# Nanobody design review: an ArsR family regulator

The target was an ArsR family transcriptional regulator from Halobacteria, possibly a single domain of it.

Target sequence: MSVTRRDVLEELERQSDASTGKRTSVESLADALAADERTVREQLDGLESCALADIDANGRVRITVTGEELLALDLDEMIVVDAEVTDRG

Starting nanobody, numbered sequentially rather than by an antibody scheme: QVQLQESGGGLVQAGGSLRLSCAASGSTFGIIRMGWYRQAPGKEREFVAGISLLGRTEYADSVKGRFTISRDNDTVYLQMNSLKPEDTAVYYCAALKIIRGPGNRLRMYWGQGTQVTVSS

Modelled complex:
Amino acid sequence: MSVTRRDVLEELERQSDASTGKRTSVESLADALAADERTVREQLDGLESCALADIDANGRVRITVTGEELLALDLDEMIVVDAEVTDRG
Amino acid sequence: QVQLQESGGGLVQAGGSLRLSCAASGSTFGIIRMGWYRQAPGKEREFVAGISLLGRTEYADSVKGRFTISRDNDTVYLQMNSLKPEDTAVYYCAALKIIRGPGNRLRMYWGQGTQVTVSS
């Protein structure tokens, strides 16, 4: 089952912390969301392209301060329109 | 819709300082984060520093303690101190905007980049 970018961001907020720098793994997020890791990784890449998530060199991930602030806004749905700079050439 | 104008790049000796500026213009309502990324030749673009709508800041580990991001309305600044040759890169300003409509959307806007060259 495919999960939304917002679903992933919400779970990332539960498992990580921008202030302390606590990180989690794609595996842990996928388990909690009952989703496959590839789908979760694709959503995380999108979140990172909008600076809502931070993925370190070891592949561990945390929410950013902007990600936390976005979730505090009462928004129905989040869509990333221009996530990848390389598409411009 | 949003235009970003960078300035302040240039050539500087190691140990020196530079201050980058980025002014956002156009439809700037809804910008929730501004920041700086950099790209050295042959490398992927990497995050440098960001500042949220509420003024909270984040930095890449490689620049912590040396770089300071600040914001004044729709203008963001990057004070770069104790510069090293490895800081040599094109520095890009970025702005993240919420676009409200039939569904809420996030869009990242990018500047053209400004070259920073740190000589040893």

All structures and binding outcomes here came from computation rather than experiment.

## Candidate 1

The binder bearing L to I at position 106 was predicted to stick less well than the parent sequence. This CDR3 residue traded target C50 and L52 for M78 and V80, kept L70, and gained backbone hydrogen bonds to I79 and V81. Losses elsewhere, at target T64 and T66, may have outweighed those gains.

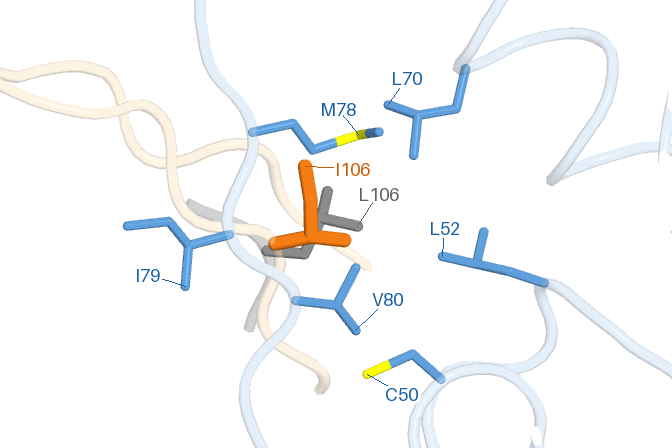
L to I at 106 near target C50, L70 and V80, with the old side chain gray, the new one orange and the target blue. In every panel, a dashed line is a polar contact in that particular model; the text counts only contacts that most of the models share.

## Candidate 2

As for L to F at position 96 and N to W at 104, predicted binding ended up far worse. These CDR3 residues had rested on target C50 and L75, respectively. No reliable complex emerged, so crowding by either ring remained conjecture.

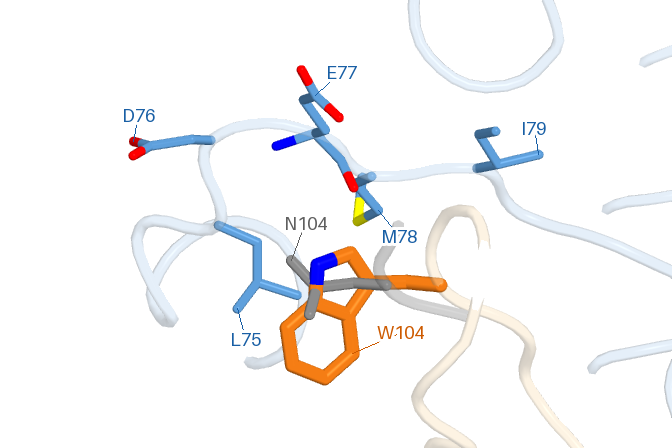
N to W at 104 near target L75, E77 and I79.

## Candidate 3

M to H at position 108 was likely a setback. Histidine kept the CDR3 contact with target C50 and added a hydrogen bond to the S49 backbone, suggesting that this spot valued a nonpolar side chain over an extra polar bond.

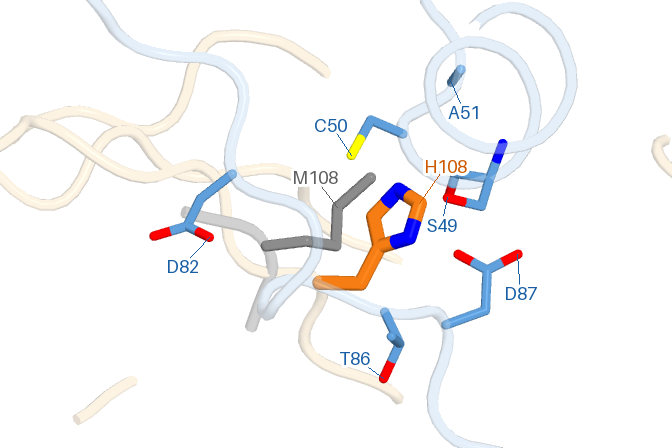
M to H at 108 near target S49 and C50.

## Candidate 4

Modeling suggested that, upon R to K at position 56 and I to M at 98, the binder lost affinity. In CDR2, R56 had formed salt bridges with target E68 and E69, while I98 in CDR3 only grazed L70 and L73. Lysine keeps the charge but offers fewer hydrogen bonds; without a dependable pose, the cause stayed open.

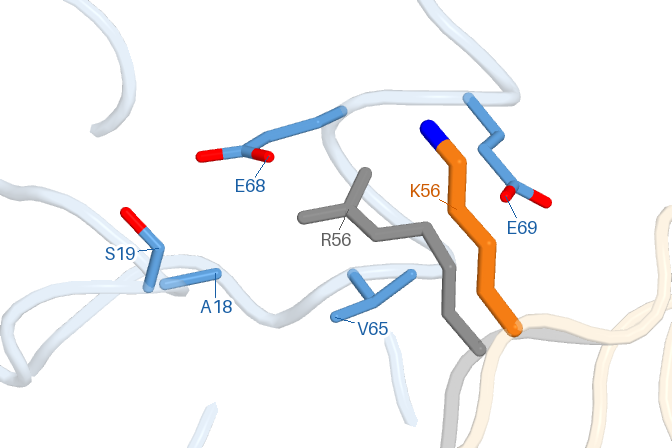
R to K at 56 near target E68 and E69.

## Candidate 5

Where I to K at position 32, N to D at 104 and R to Q at 107 were made, predicted affinity fell sharply. The original residues had packed on target T66 and L75 and paired with D82, respectively. No placement was convincing, though D104 might have been repelled by the acidic target residues D76 and E77.

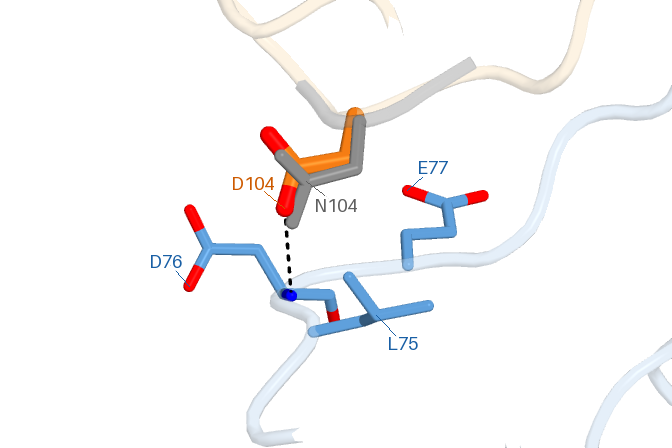
N to D at 104 near target L75, D76 and E77.

## Candidate 6

The binder bearing R to L at position 33 was predicted to stick far better, and became the parent sequence. In CDR1, arginine had packed on target A51 and T66 and hydrogen-bonded to T66. Leucine merely brushed these and C50, while the binder's L54 gained a backbone hydrogen bond to target E69. Removing a long, charged side chain from an uncharged patch may have let CDR2 settle.

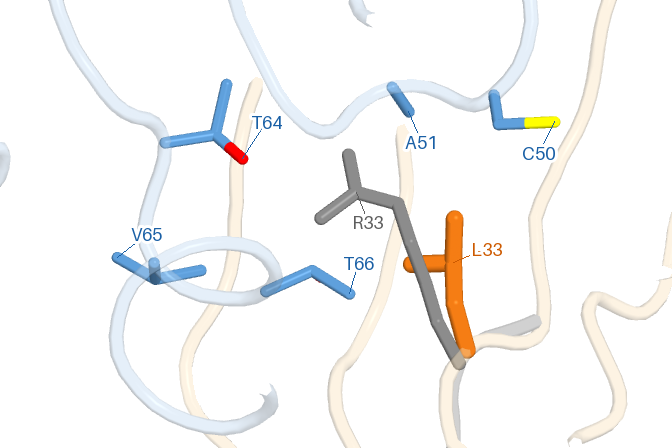
R to L at 33 near target C50, A51 and T66.

## Candidate 7

As for L to V at position 33, S to F at 52 and L to S at 54, predicted binding ended up far worse, with no trustworthy pose. The binder's S52 and L54 had both engaged target E69. Phenylalanine cannot supply serine's side-chain hydrogen bond, but no edit was isolated.

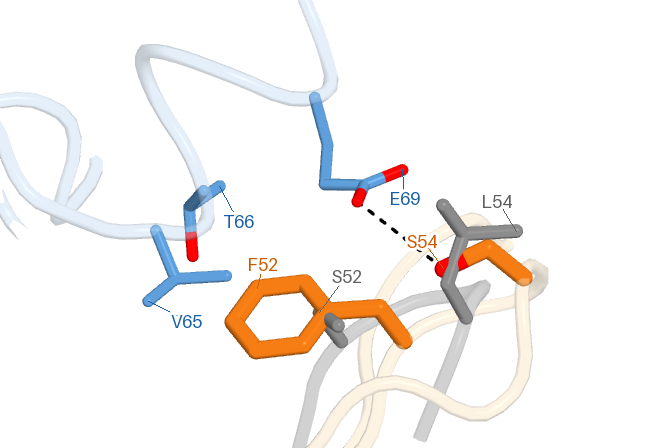
S to F at 52 and L to S at 54 near target T66 and E69.

## Candidate 8

The pairing of L to N at position 33 and L to N at 54 was likely a step back. The asparagines hydrogen-bonded to target T66 and E69, respectively, but the backbone bond from 54 disappeared. The new bonds perhaps failed to repay the cost of pulling amides out of water.

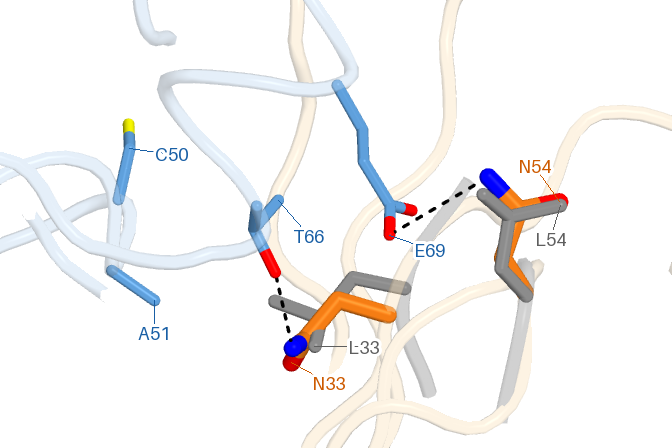
L to N at 33 and 54 near target T66 and E69.

## Candidate 9

Modeling suggested that, upon L to V at position 106, M to L at 108 and Y to H at 109, the binder gained affinity. All three edits were carried forward. The backbone bonds of 106 shifted from target V80 and D82 to I79 and V81, and valine packed on L70, M78 and V80. L108 kept target C50, added A83 and paired with the E84 backbone, while H109 newly touched E84.

The binder's N104 also gained backbone bonds to target E77 and I79, so CDR3 ran alongside the target like an added β-strand. That extended pairing plausibly explained the gain, since I106 had made the same contacts as V106 in candidate 1 without benefit.

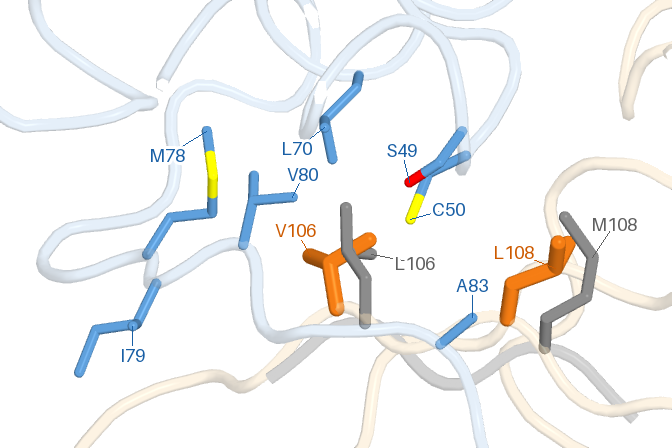
L to V at 106 and M to L at 108 near target C50, L70, V80 and A83.

## Candidate 10

Where H to F at position 109 was made, predicted affinity was roughly preserved, and the parent sequence stood. Either ring rested on target E84, so histidine's polarity seemed dispensable. A new salt bridge from the binder's R107 to E84 brought no clear benefit.

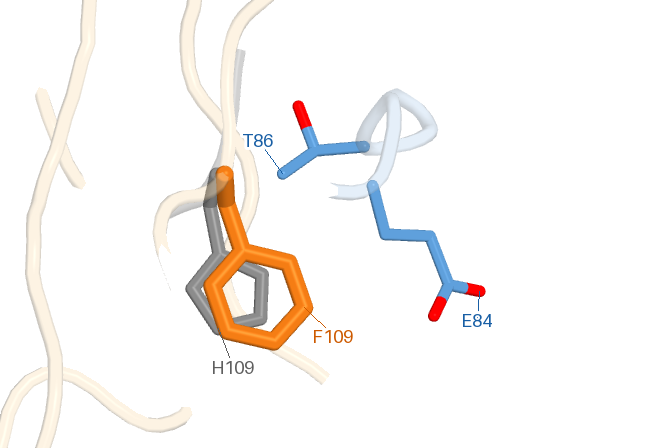
H to F at 109 near target E84 and T86.

## Candidate 11

The binder bearing T to Q at position 57, N to S at 104 and L to W at 108 was predicted to stick far less well. Position 57 lost only a faint touch on target V65, but S104 and W108 lost their backbone pairing with E77, I79 and E84. Tryptophan bonded to the target's S49 backbone instead. The strand apparently loosened at both ends.

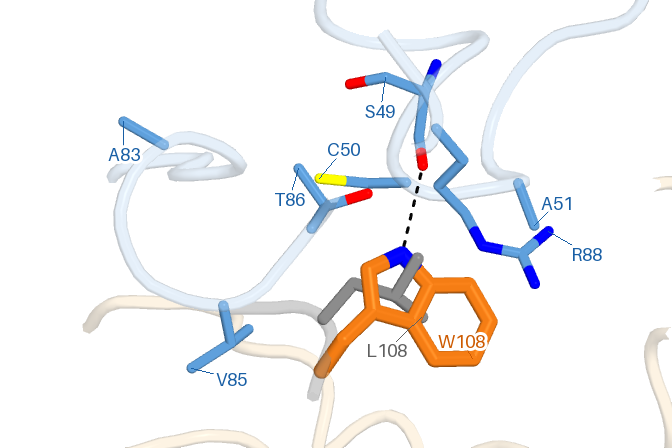
L to W at 108 near target S49, C50 and A83.

## Candidate 12

As for N to K at position 104, predicted binding ended up far worse. Lysine gained a salt bridge with target E77, but left L75 and moved its backbone pairing from E77 and I79 to V80. The binder's V106 also lost target M78 and V80. Asparagine, whose side chain had bonded to the E77 backbone, seemed to keep the strand aligned.

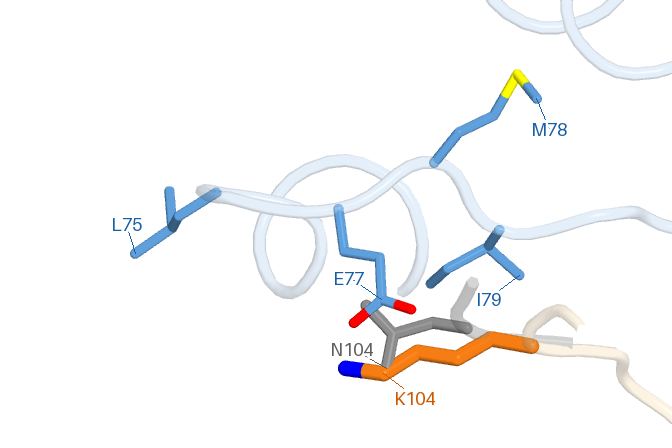
N to K at 104 near target L75, E77 and I79.

## Candidate 13

R to I at position 56 was likely a setback. Isoleucine still packed on target V65 but gave up the salt bridges with E68 and E69, suggesting that packing alone was insufficient beside these acids.

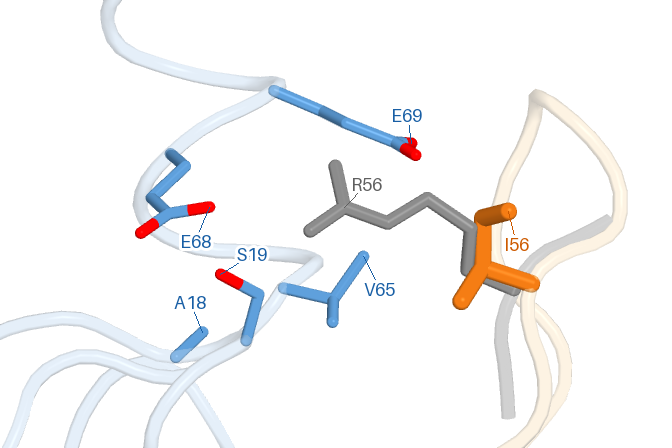
R to I at 56 near target V65, E68 and E69.

## Candidate 14

Modeling suggested that, upon L to I at position 33, the binder lost much affinity. Both isomers packed on target T66, but the binder's I32, F47 and L53 lost contacts with target T66, A51 and E69, respectively, despite new packing on L73 and A51. Branching nearer the backbone may have displaced these neighbors.

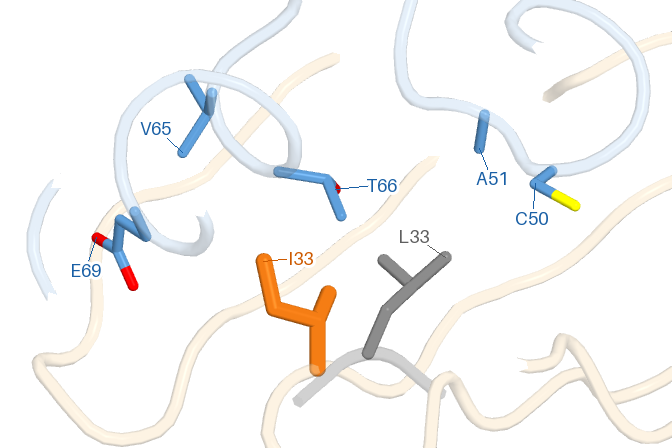
L to I at 33 near target A51, T66 and E69.

## Candidate 15

Where S to A at position 52 and L to E at 96 were made, predicted affinity dropped steeply, and no credible pose remained. Alanine removed the hydroxyl that had bonded to target E69, and glutamate put a charge where leucine had packed on target C50 and L52. Either could have been responsible.

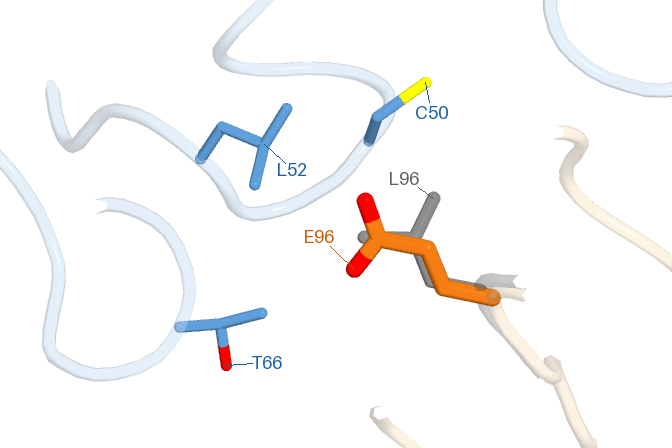
L to E at 96, overlaid on the parent pose, near target C50 and L52.

## Candidate 16

The binder bearing R to W at position 56 was predicted to stick far less well and could not be placed reliably. Like isoleucine, tryptophan cannot form salt bridges with target E68 and E69, and its bulk may have added a penalty.

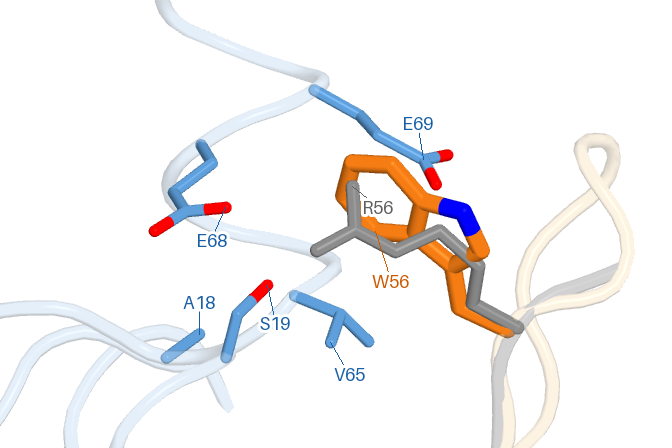
R to W at 56, overlaid on the parent pose, near target E68 and E69.

## Candidate 17

As for I to N at position 32, S to R at 52 and I to V at 98, predicted binding ended up far worse, with the pose unresolved. The isoleucines had covered target T66, L70 and L75, and serine had bonded to E69. Lost nonpolar packing or an oversized arginine could each have contributed.

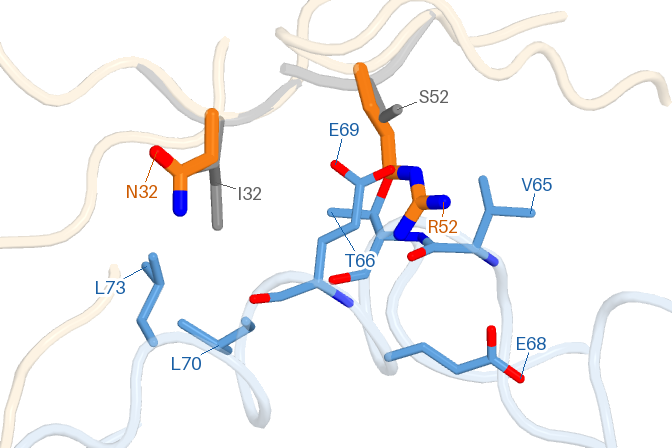
S to R at 52 and I to N at 32, overlaid on the parent pose, near target T66, E69 and L70.

## Candidate 18

The pairing of G to N at position 103 and N to V at 104 was likely a large setback. Glycine had skimmed target E77, and N103 made no lasting contact. V104 left target L75 and paired with the V80 backbone, as lysine had, again suggesting a misaligned strand.

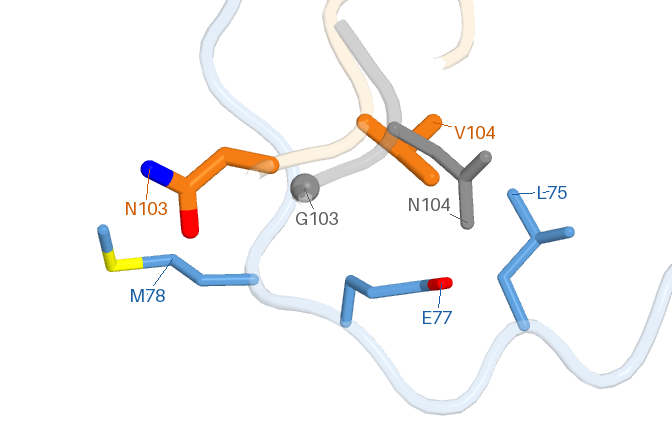
G to N at 103 and N to V at 104 near target L75, E77 and M78.

## Candidate 19

Modeling suggested that, upon G to F at position 103 and R to A at 105, the binder gained affinity, and both edits were kept. Phenylalanine packed on target E77 and I79, whereas alanine retained little of arginine's contact with V81. The ring plausibly added buried surface, though neither edit was tested alone.

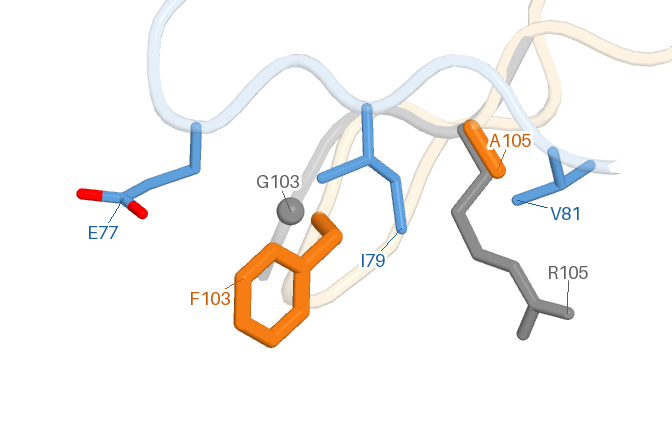
G to F at 103 and R to A at 105 near target E77, I79 and V81.

## What the predictions favored

Candidate 19 was the best overall, with a confidently modeled interface and far better predicted binding than the start. It carried L33, F103, A105, V106, L108 and H109.

Final sequence: QVQLQESGGGLVQAGGSLRLSCAASGSTFGIILMGWYRQAPGKEREFVAGISLLGRTEYADSVKGRFTISRDNDTVYLQMNSLKPEDTAVYYCAALKIIRGPFNAVRLHWGQGTQVTVSS

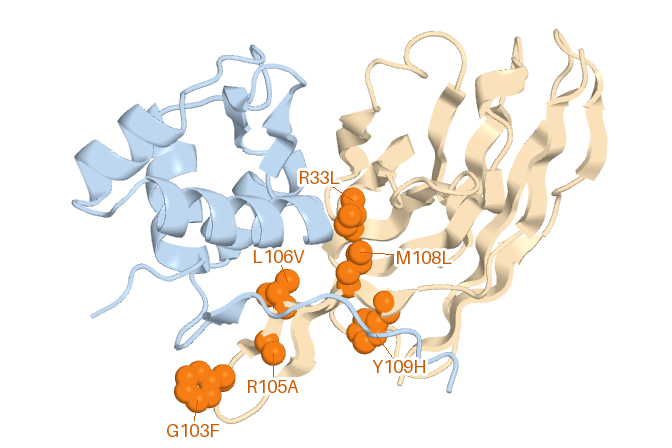
The final complex, with the target pale blue, the binder pale orange and side chains changed from the start as orange spheres.

The predictions favored a CDR3 paired backbone to backbone along target E77 to E84. N104 appeared to set the alignment, with nonpolar V106 against target L70, M78 and V80, and L108 against C50 and A83. The best design also had an aromatic residue at 103, while 109 accepted histidine or phenylalanine.

Along the target helix from V65 to L70, they favored leucine at binder position 33 and arginine at 56, facing E68 and E69. The best design also kept S52 bonded to target E69, E58 paired with target R62, and nonpolar I32, L54, L96 and I98, though none was varied alone.

The predictions disfavored arginine or isoleucine at 33, hydrophobic replacements at 56, histidine at 108 and lysine at 104. New hydrogen bonds or salt bridges did not pay off when existing packing or backbone pairing was lost.